Nanobody mutations at a basic loop of a YwbE family protein

A phenylalanine, set in a loop between a proline and two histidines, is the landmark of this site on the target, a YwbE family protein. Lysines and arginines lie around it. The binder is a 126-residue nanobody, numbered sequentially rather than by an antibody scheme. All structures and binding changes here are computed predictions, and none has been measured.

Target sequence: MDGKTRSNIYPGLEVDIILKKDQRSGERTRGFVKDLLTKAPFHHRGIKVRLEDGQIGRVIEIFEED

Starting binder: QVQLVESGGGLVQPGGSLRLSCAASGFTFEDNPHWTLGWFRQAPGQGLEAVAAISLADDSTYYADSVKGRFTISRDNSKNTLYLQMNSLRAEDTAVYYCAAEDDDDRVDEPSTMYWGQGTLVTVSS

Modelled complex:
């Protein structure tokens, strides 16, 4: 599931993000969401979040078991 | 100073249509492709609901499930104006509709900044 829709993202969710420094490479960083920094319901590059370890980036993939 | 001014609200019968406009000043759509613009609504006694959004970078869109297929968000850079075309209106669409703009920069590790209009009332009633 992509990370462009704010309502799909909440604290504790496991995600891949693209850090500011990795935007050209597309390198992914895996972590758990602490809080959301994007306030609009949608962002075309992904919702900006802070991970529990303090890293910040745009969500590109959501890992959720149903 | 960023300002957003909504217009086009009013009374309409169920099944009818309205087009909302949001005139922006203090920034231009053309010069700010990293911004996201959108519409929110608040029905009487309810919380704020995101209705639709559009990216100024590539025109990709978001719609709430409750409005998909009935509402269309669009923009006109030459008029610096955002639109919401609302078709097949229902009583549950009655709300104050707010235009919003978000500056959410890829290069900054900070929360986004949201700007809000004053709202325009839409009433859908027989």
């Amino acid at each position: 599931m992509d990370g462009k829709t704010r309502s799909n993202i909440y604290p504790g969710l496991e995600v891949d993000i693209i850090l500011k420094k990795d935007q050209r490479s597309g390198e992914r960083t895996r972590g758990f969401v602490k809080d959301l920094l994007t306030k609009a319901p949608f962002h075309h590059r992904g919702i900006k979040v802070r991970l529990e370890d303090g890293q910040i980036g745009r969500v590109i993939e959501i890992f959720e078991e149903d | 100073q960023v300002q957003l001014v909504e217009s086009g609200g009013g009374l309409v019968q169920p099944g009818g249509s309205l087009r909302l406009s949001c005139a922006a000043s203090g920034f231009t759509f053309e010069d700010n492709p990293h911004w996201t613009l959108g519409w929110f609504r608040q029905a009487p006694g309810q919380g704020l609901e995101a209705v639709a959004a559009i990216s100024l970078a590539d025109d990709s869109t978001y719609y709430a499930d409750s409005v998909k297929g009935r509402f269309t968000i669009s923009r006109d850079n030459s008029k610096n104006t955002l639109y919401l075309q609302m078709n097949s209106l229902r009583a549950e669409d009655t709300a104050v509709y707010y235009c919003a703009a978000e500056d959410d920069d890829d290069r900054v590790d900070e929360p986004s900044t949201m700007y809000w209009g004053q709202g325009t009332l839409v009433t859908v009633s027989s």

At the start, the binder's CDR2 and nearby framework cover target Pro41, Phe42 and His44. Its acidic CDR3 follows the target backbone from Leu37 to Ala40 and reaches the basic Lys20, Arg45, Lys48 and Arg58. This design is the first running best, and each candidate is made from the running best of the moment.

The complex with the binder bearing p.Asp106Tyr is likely looser than with the running best. In CDR3, Asp106 forms salt bridges with target Arg45 and Arg58. The neutral tyrosine keeps only a backbone hydrogen bond to target Gln23, and binder Asp109 loses its salt bridge to target Lys20. Charge pairs seem to be given up with nothing in return.

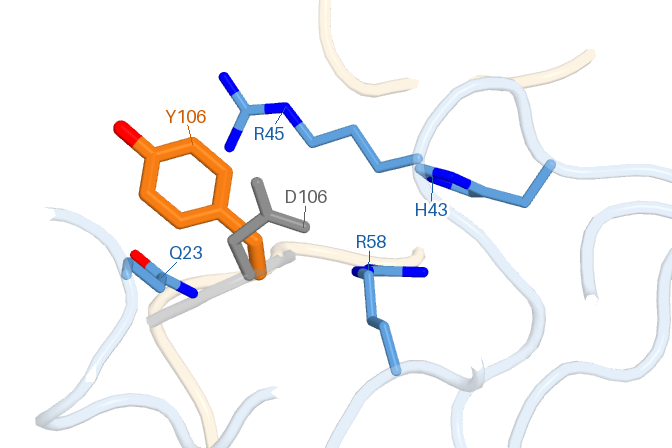
Binder p.Asp106Tyr beside target Gln23, His43, Arg45 and Arg58, with the old side chain gray, the new one orange and target residues blue. In every panel, a dashed line is a polar contact in that particular model; the discussion ignores those that don't recur across predictions.

Adding p.Ser60His + p.Ser112Tyr + p.Met114Trp should make binding much weaker. Ser60 in CDR2 rests against target Phe42, while in CDR3 Ser112 hydrogen-bonds to the backbone of target Leu37 and Lys39, and Met114 lies on Lys39 and Ala40. The candidate cannot be placed reliably on the target. Crowding is plausible, since all three side chains grow.

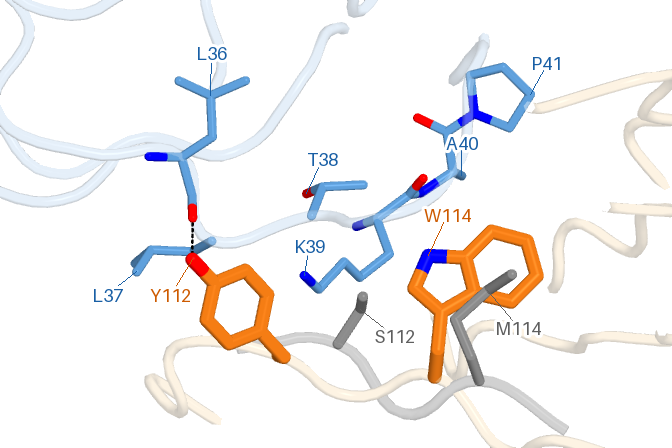
Binder p.Ser112Tyr + p.Met114Trp with the target stretch from Leu36 to Pro41.

The interface with p.Thr61His + p.Glu102Gln + p.Asp105Gly is likely far worse than that of the running best. Thr61 in CDR2 only grazes target Phe42. In CDR3, Glu102 hydrogen-bonds to the backbone of target Lys39 and Ala40, and the Asp105 backbone bonds to target Lys48. No dependable complex emerges. Glutamine is a weaker acceptor than a carboxylate and glycine may loosen the loop, but neither is tested alone.

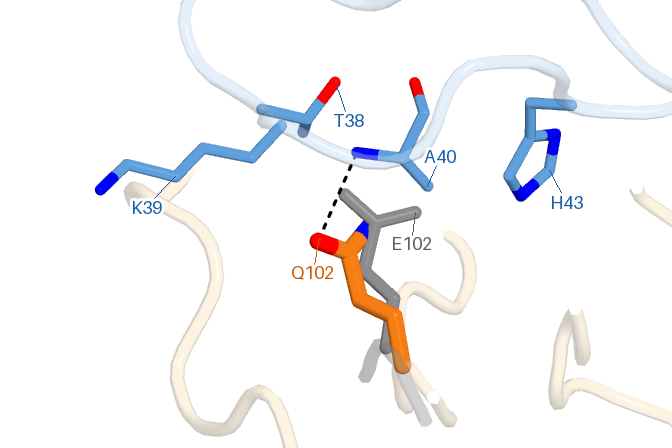
Binder p.Glu102Gln with target Thr38, Lys39, Ala40 and His43.

For p.Tyr62Trp + p.Asp106Tyr + p.Arg107Asp, the predicted call is better. Trp62 in CDR2 stays on target Pro41 and Phe42, though it leaves Thr5. Tyr106 again gives up the aspartate's salt bridges, but now lies against target His43 and Arg45 and hydrogen-bonds to His44. Arg107 in CDR3 hardly reaches target Lys20, whereas Asp107 bonds to Gln23 and may offset the charge lost next door. Since the tyrosine alone fares worse, its companions evidently matter. This candidate becomes the running best.

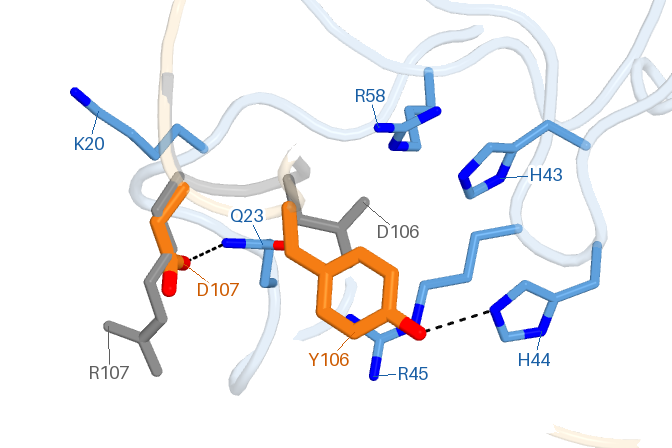
Binder p.Asp106Tyr + p.Arg107Asp with target Lys20, Gln23, His43, His44, Arg45 and Arg58.

Predicted affinity following p.Ala57Gly + p.Asp104Arg + p.Ser112Phe turns out much lower. Ala57 in CDR2 touches target His44, and Asp104 in CDR3 pairs with target Lys48 and Arg58 while hydrogen-bonding to Thr38. The new arrangement is too uncertain to read, but arginine would bring positive charge into a positive patch, and phenylalanine lacks the hydroxyl that Ser112 offers the target backbone.

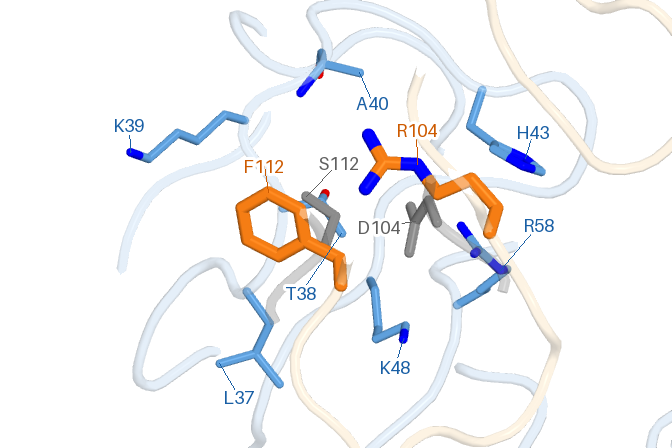
Binder p.Asp104Arg + p.Ser112Phe with target Leu37 to Ala40, His43, Lys48 and Arg58.

The computed verdict on p.Tyr106Trp is an impaired binder. The larger ring leaves target His43, His44 and Arg45 to lie against Ile18, Lys20, Gln23, Gly57 and Arg58, with a hydrogen bond to Gln23. This broader contact apparently does not replace the tyrosine's fit along the histidines, and Tyr106 stays.

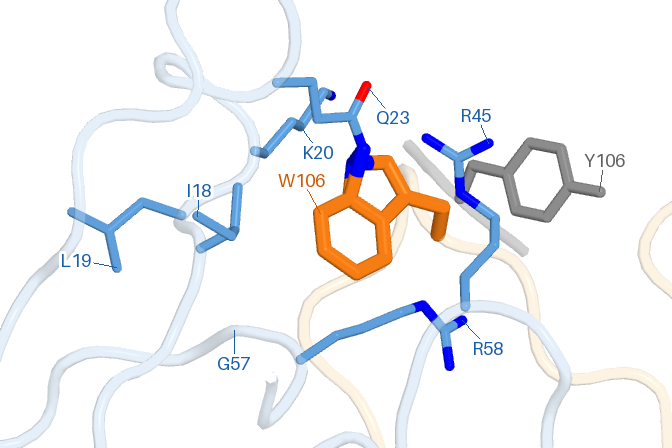
Binder p.Tyr106Trp with target Ile18, Lys20, Gln23, Arg45, Gly57 and Arg58.

With p.Glu102Tyr + p.Asp104Leu + p.Val108Gln, the complex is likely far looser than with the running best. These CDR3 mutations remove both the carboxylate facing target Lys39 and Ala40 and the one pairing with Lys48 and Arg58. Binder Val108 meets target Lys48 only through its backbone. The lost acids are the natural suspects, although there is no trustworthy structure to confirm it.

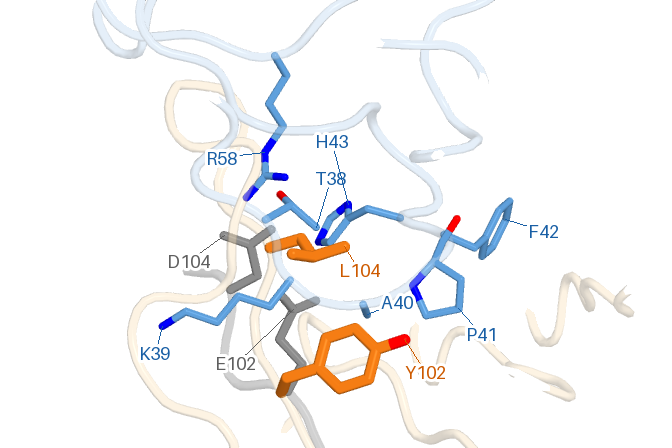
Binder p.Glu102Tyr + p.Asp104Leu, laid onto the earlier design's pose, with target Thr38 to His43 and Arg58.

Adding p.Asp104Thr + p.Tyr106Arg + p.Asp109Gly should weaken binding greatly. Thr104 still touches target Thr38 and His43 but cannot form salt bridges with Lys48 and Arg58. Arg106 trades the tyrosine's contacts for a backbone bond to target Lys48, and Gly109 leaves target Ile56 for a backbone bond to Arg50. CDR3 loses two acids and gains a base, which probably suits this basic surface poorly.

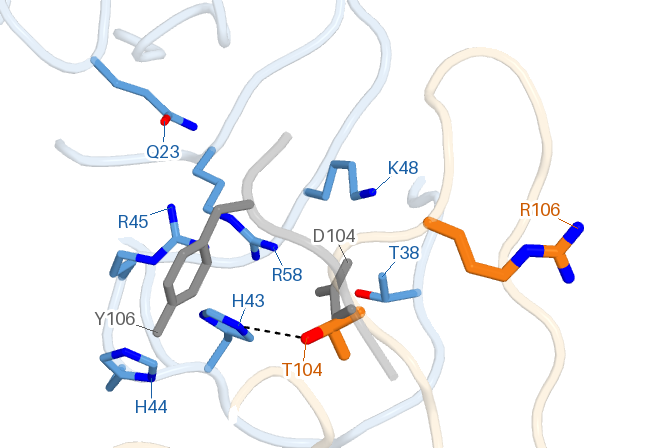
Binder p.Asp104Thr + p.Tyr106Arg with target Thr38, His43, His44, Arg45, Lys48 and Arg58.

The interface for p.Trp62Tyr + p.Tyr106Asp + p.Val108Ser is likely worse than that of the running best. Tyr62 regains target Thr5, Asp106 regains its salt bridges to target Arg45 and Arg58, and Ser108 keeps the backbone bond to target Lys48. However, the Tyr106 contacts with the target histidines go, as do backbone bonds from binder Asp105 and Glu110 to target Arg58 and Lys48, respectively. Extra salt bridges do not guarantee a better prediction.

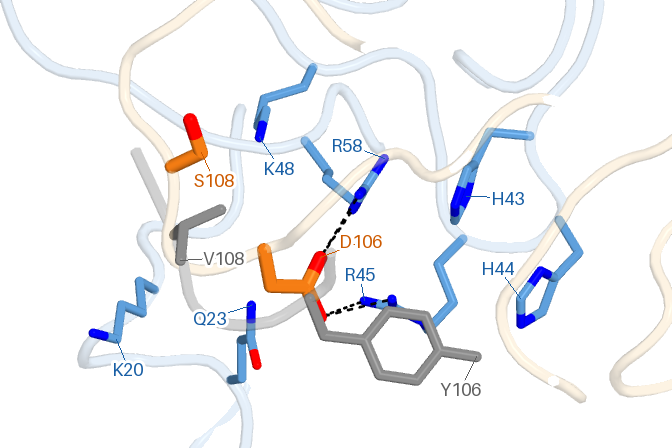
Binder p.Tyr106Asp + p.Val108Ser with target Gln23, His43, His44, Arg45, Lys48 and Arg58.

For p.Leu56Ala + p.Glu102Asp + p.Glu110Asn, the computed call is better. Position 56 in CDR2 has no lasting target contact with either side chain, and Asn110 in CDR3 keeps the backbone bond to target Lys48. Asp102 retains the bonds to target Lys39 and Ala40 and now also presses against Lys39. CDR1 joins in, with binder His34 bonding to target His43 and binder Thr36 to the backbone of target Phe42. The shorter acid may let the loops sit closer, though it is not isolated here. All three mutations are carried forward.

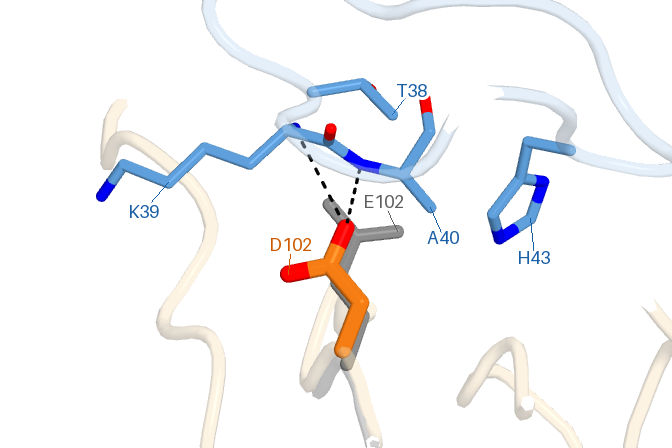
Binder p.Glu102Asp with target Thr38, Lys39, Ala40 and His43.

Modelled affinity following p.Ser112Ala turns out far lower. Alanine keeps the main-chain bond to target Leu37, but loses the hydroxyl's bonds to the backbone of Leu37 and Lys39, along with its own backbone bond to Lys39. Only one oxygen is removed, which strongly suggests that this hydroxyl anchors CDR3.

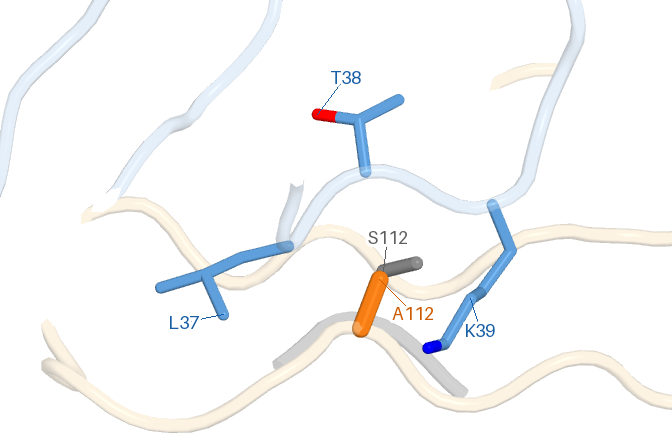
Binder p.Ser112Ala with target Leu37, Thr38 and Lys39.

The predicted verdict on p.Thr36Val is an impaired binder. This CDR1 threonine touches target Ala40 and Phe42 and hydrogen-bonds to the Phe42 backbone. Valine, similar in shape, touches Ala40 and His43 but cannot make that bond, which probably explains the loss.

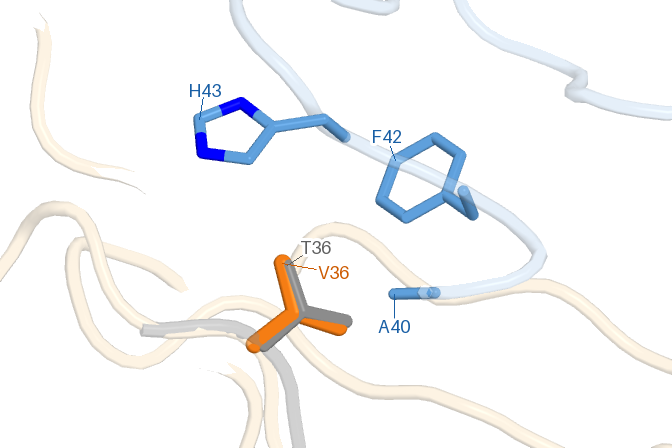
Binder p.Thr36Val with target Ala40, Phe42 and His43.

The complex bearing p.Ser60Tyr + p.Trp62Met + p.Asp102Phe is likely much looser than with the running best. Beforehand, binder Ser60 and Trp62 flank target Phe42, and Asp102 holds the target backbone at Lys39 and Ala40. The candidate finds no convincing position. Phenylalanine cannot accept the aspartate's hydrogen bonds, and the reshaped CDR2 may also fit poorly.

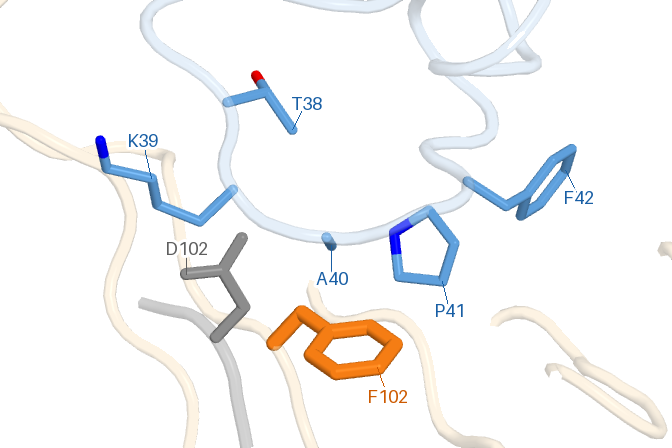
Binder p.Asp102Phe with the target stretch from Thr38 to Phe42.

Adding p.Trp62Tyr + p.Asp102Glu + p.Val108Ser should make binding far weaker. Tyr62 touches target Thr5, Pro41 and Phe42, as the tryptophan now does. Glu102 keeps its hydrogen bonds but no longer presses on target Lys39, Ser108 gains a backbone bond to target Lys48, and binder Asp104 eases away from target Thr38. These modest shifts do not explain so large a drop.

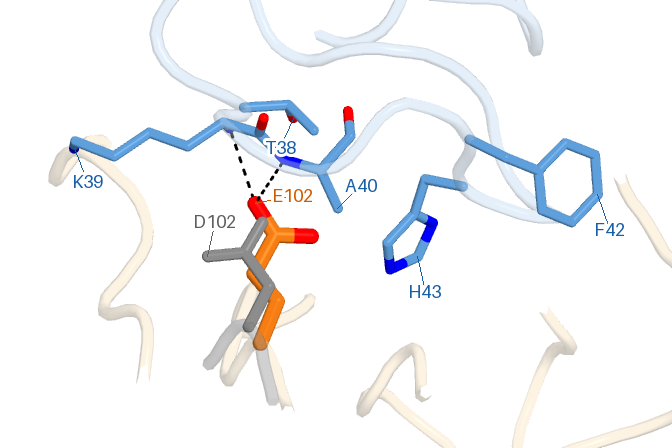
Binder p.Asp102Glu with target Thr38, Lys39, Ala40, Phe42 and His43.

The interface with p.Ala53Leu + p.Asp104Ser + p.Tyr106Asp is likely far worse than that of the running best. Ala53 in CDR2 sits just at the reach of target Pro41 and Phe42, where leucine might crowd. Serine cannot keep the Asp104 salt bridges to target Lys48 and Arg58, and the Tyr106 ring on target Arg45 is gone. The binding geometry is unresolved, so the cause remains open.

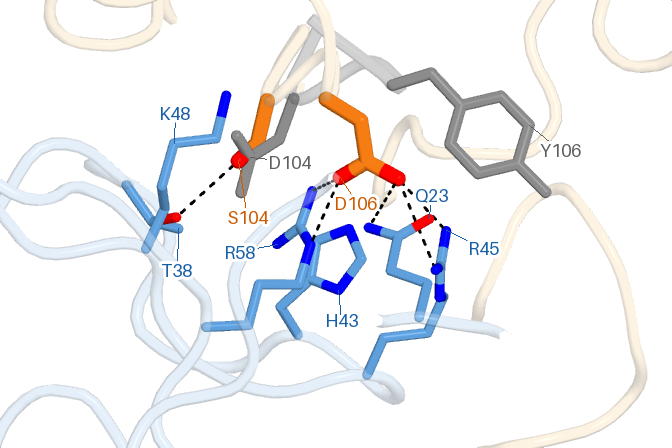
Binder p.Asp104Ser + p.Tyr106Asp with target Gln23, Thr38, His43, Arg45, Lys48 and Arg58.

For p.Val108Asn, the predicted call is better. In the running best, Val108 only brushes target Lys48, whereas Asn108 makes a backbone hydrogen bond to it. Because the bond uses the main chain, asparagine may help by favoring a suitable turn in CDR3. Serine makes the same bond in two poorer combinations, so the bond alone is no guarantee. This candidate becomes the running best.

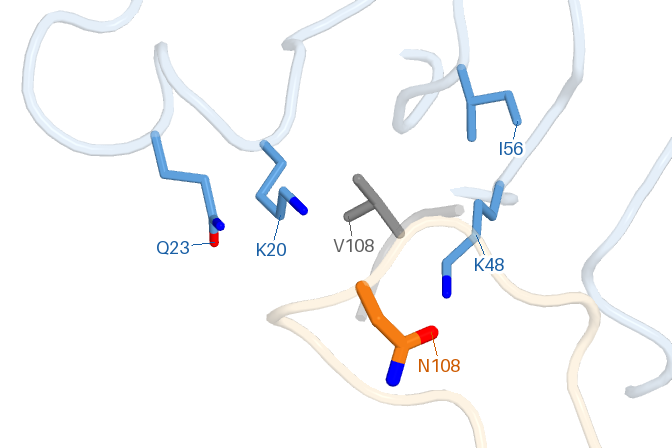
Binder p.Val108Asn with target Lys20, Gln23, Lys48 and Ile56.

Expected affinity following p.Asp107Glu is about unchanged. Both acids make only glancing contact with target Lys20 and Gln23, so extra length at the same charge seems to matter little. Asp107 is kept.

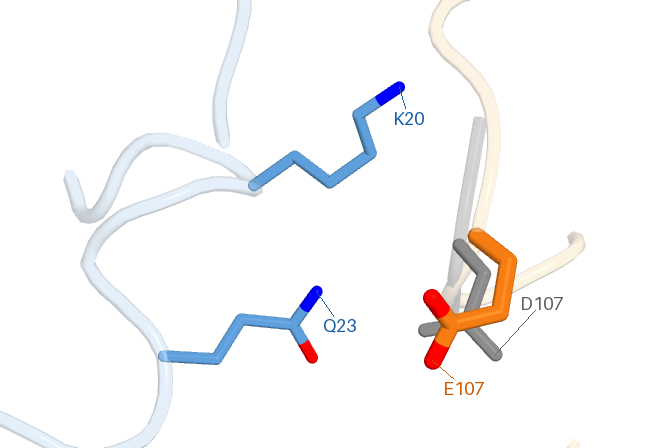
Binder p.Asp107Glu with target Lys20 and Gln23.

The computed verdict on p.Ala57Gln + p.Asp102Tyr + p.Ser112Leu is a severely impaired binder. Ala57 lies against target His44, while Asp102 and Ser112 bond to the target backbone between Leu37 and Ala40. No reliable complex is predicted, plausibly because bulkier side chains disrupt both backbone anchors at once.

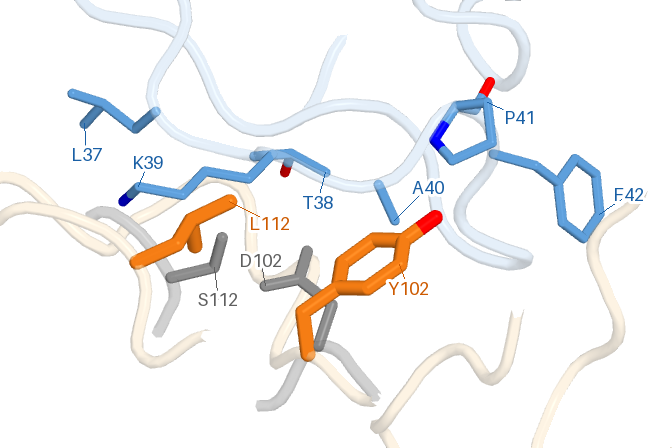
Binder p.Asp102Tyr + p.Ser112Leu, laid onto the earlier design's pose, with target Leu37 to Phe42.

The best design overall carries p.Leu56Ala + p.Tyr62Trp + p.Glu102Asp + p.Asp106Tyr + p.Arg107Asp + p.Val108Asn + p.Glu110Asn. It is predicted to bind far better than the start, and its interface is modelled with confidence.

Final binder: QVQLVESGGGLVQPGGSLRLSCAASGFTFEDNPHWTLGWFRQAPGQGLEAVAAISAADDSTWYADSVKGRFTISRDNSKNTLYLQMNSLRAEDTAVYYCAADDDDYDNDNPSTMYWGQGTLVTVSS

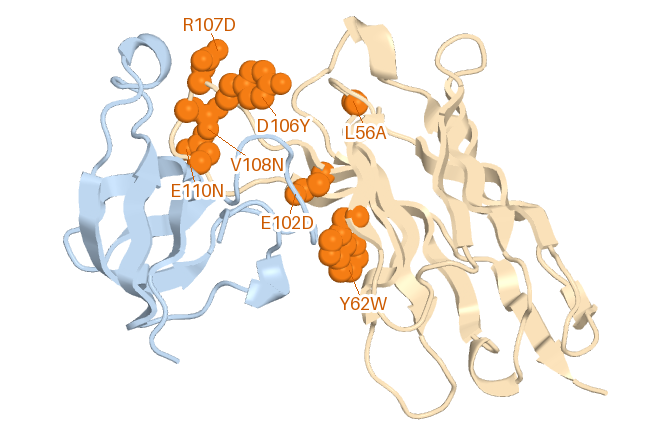
The whole final complex, with the target pale blue, the binder pale orange and side chains that differ from the start as orange spheres.

The predictions favor a binder that meets the target backbone from Leu37 to Phe42 with small polar side chains. Single mutations support the hydroxyls of binder Ser112 and, less dramatically, Thr36. Combined mutations point to a short acid at binder position 102, and to Asp104 facing target Lys48 and Arg58. Asparagine is preferred over valine at binder position 108, where the CDR3 backbone gathers around target Lys48, while either acid serves at 107.

Aromatic side chains are favored in particular places: binder Trp62 over target Pro41 and Phe42, and binder Tyr106 along target His43 to Arg45, a pair that succeeds in company with Asp107. The predictions argue against tryptophan at binder position 106, against making CDR3 more positive, and above all against losing the Ser112 hydroxyl or using combinations that strip the acids from 102 and 104 or put bulk at 102 or 112.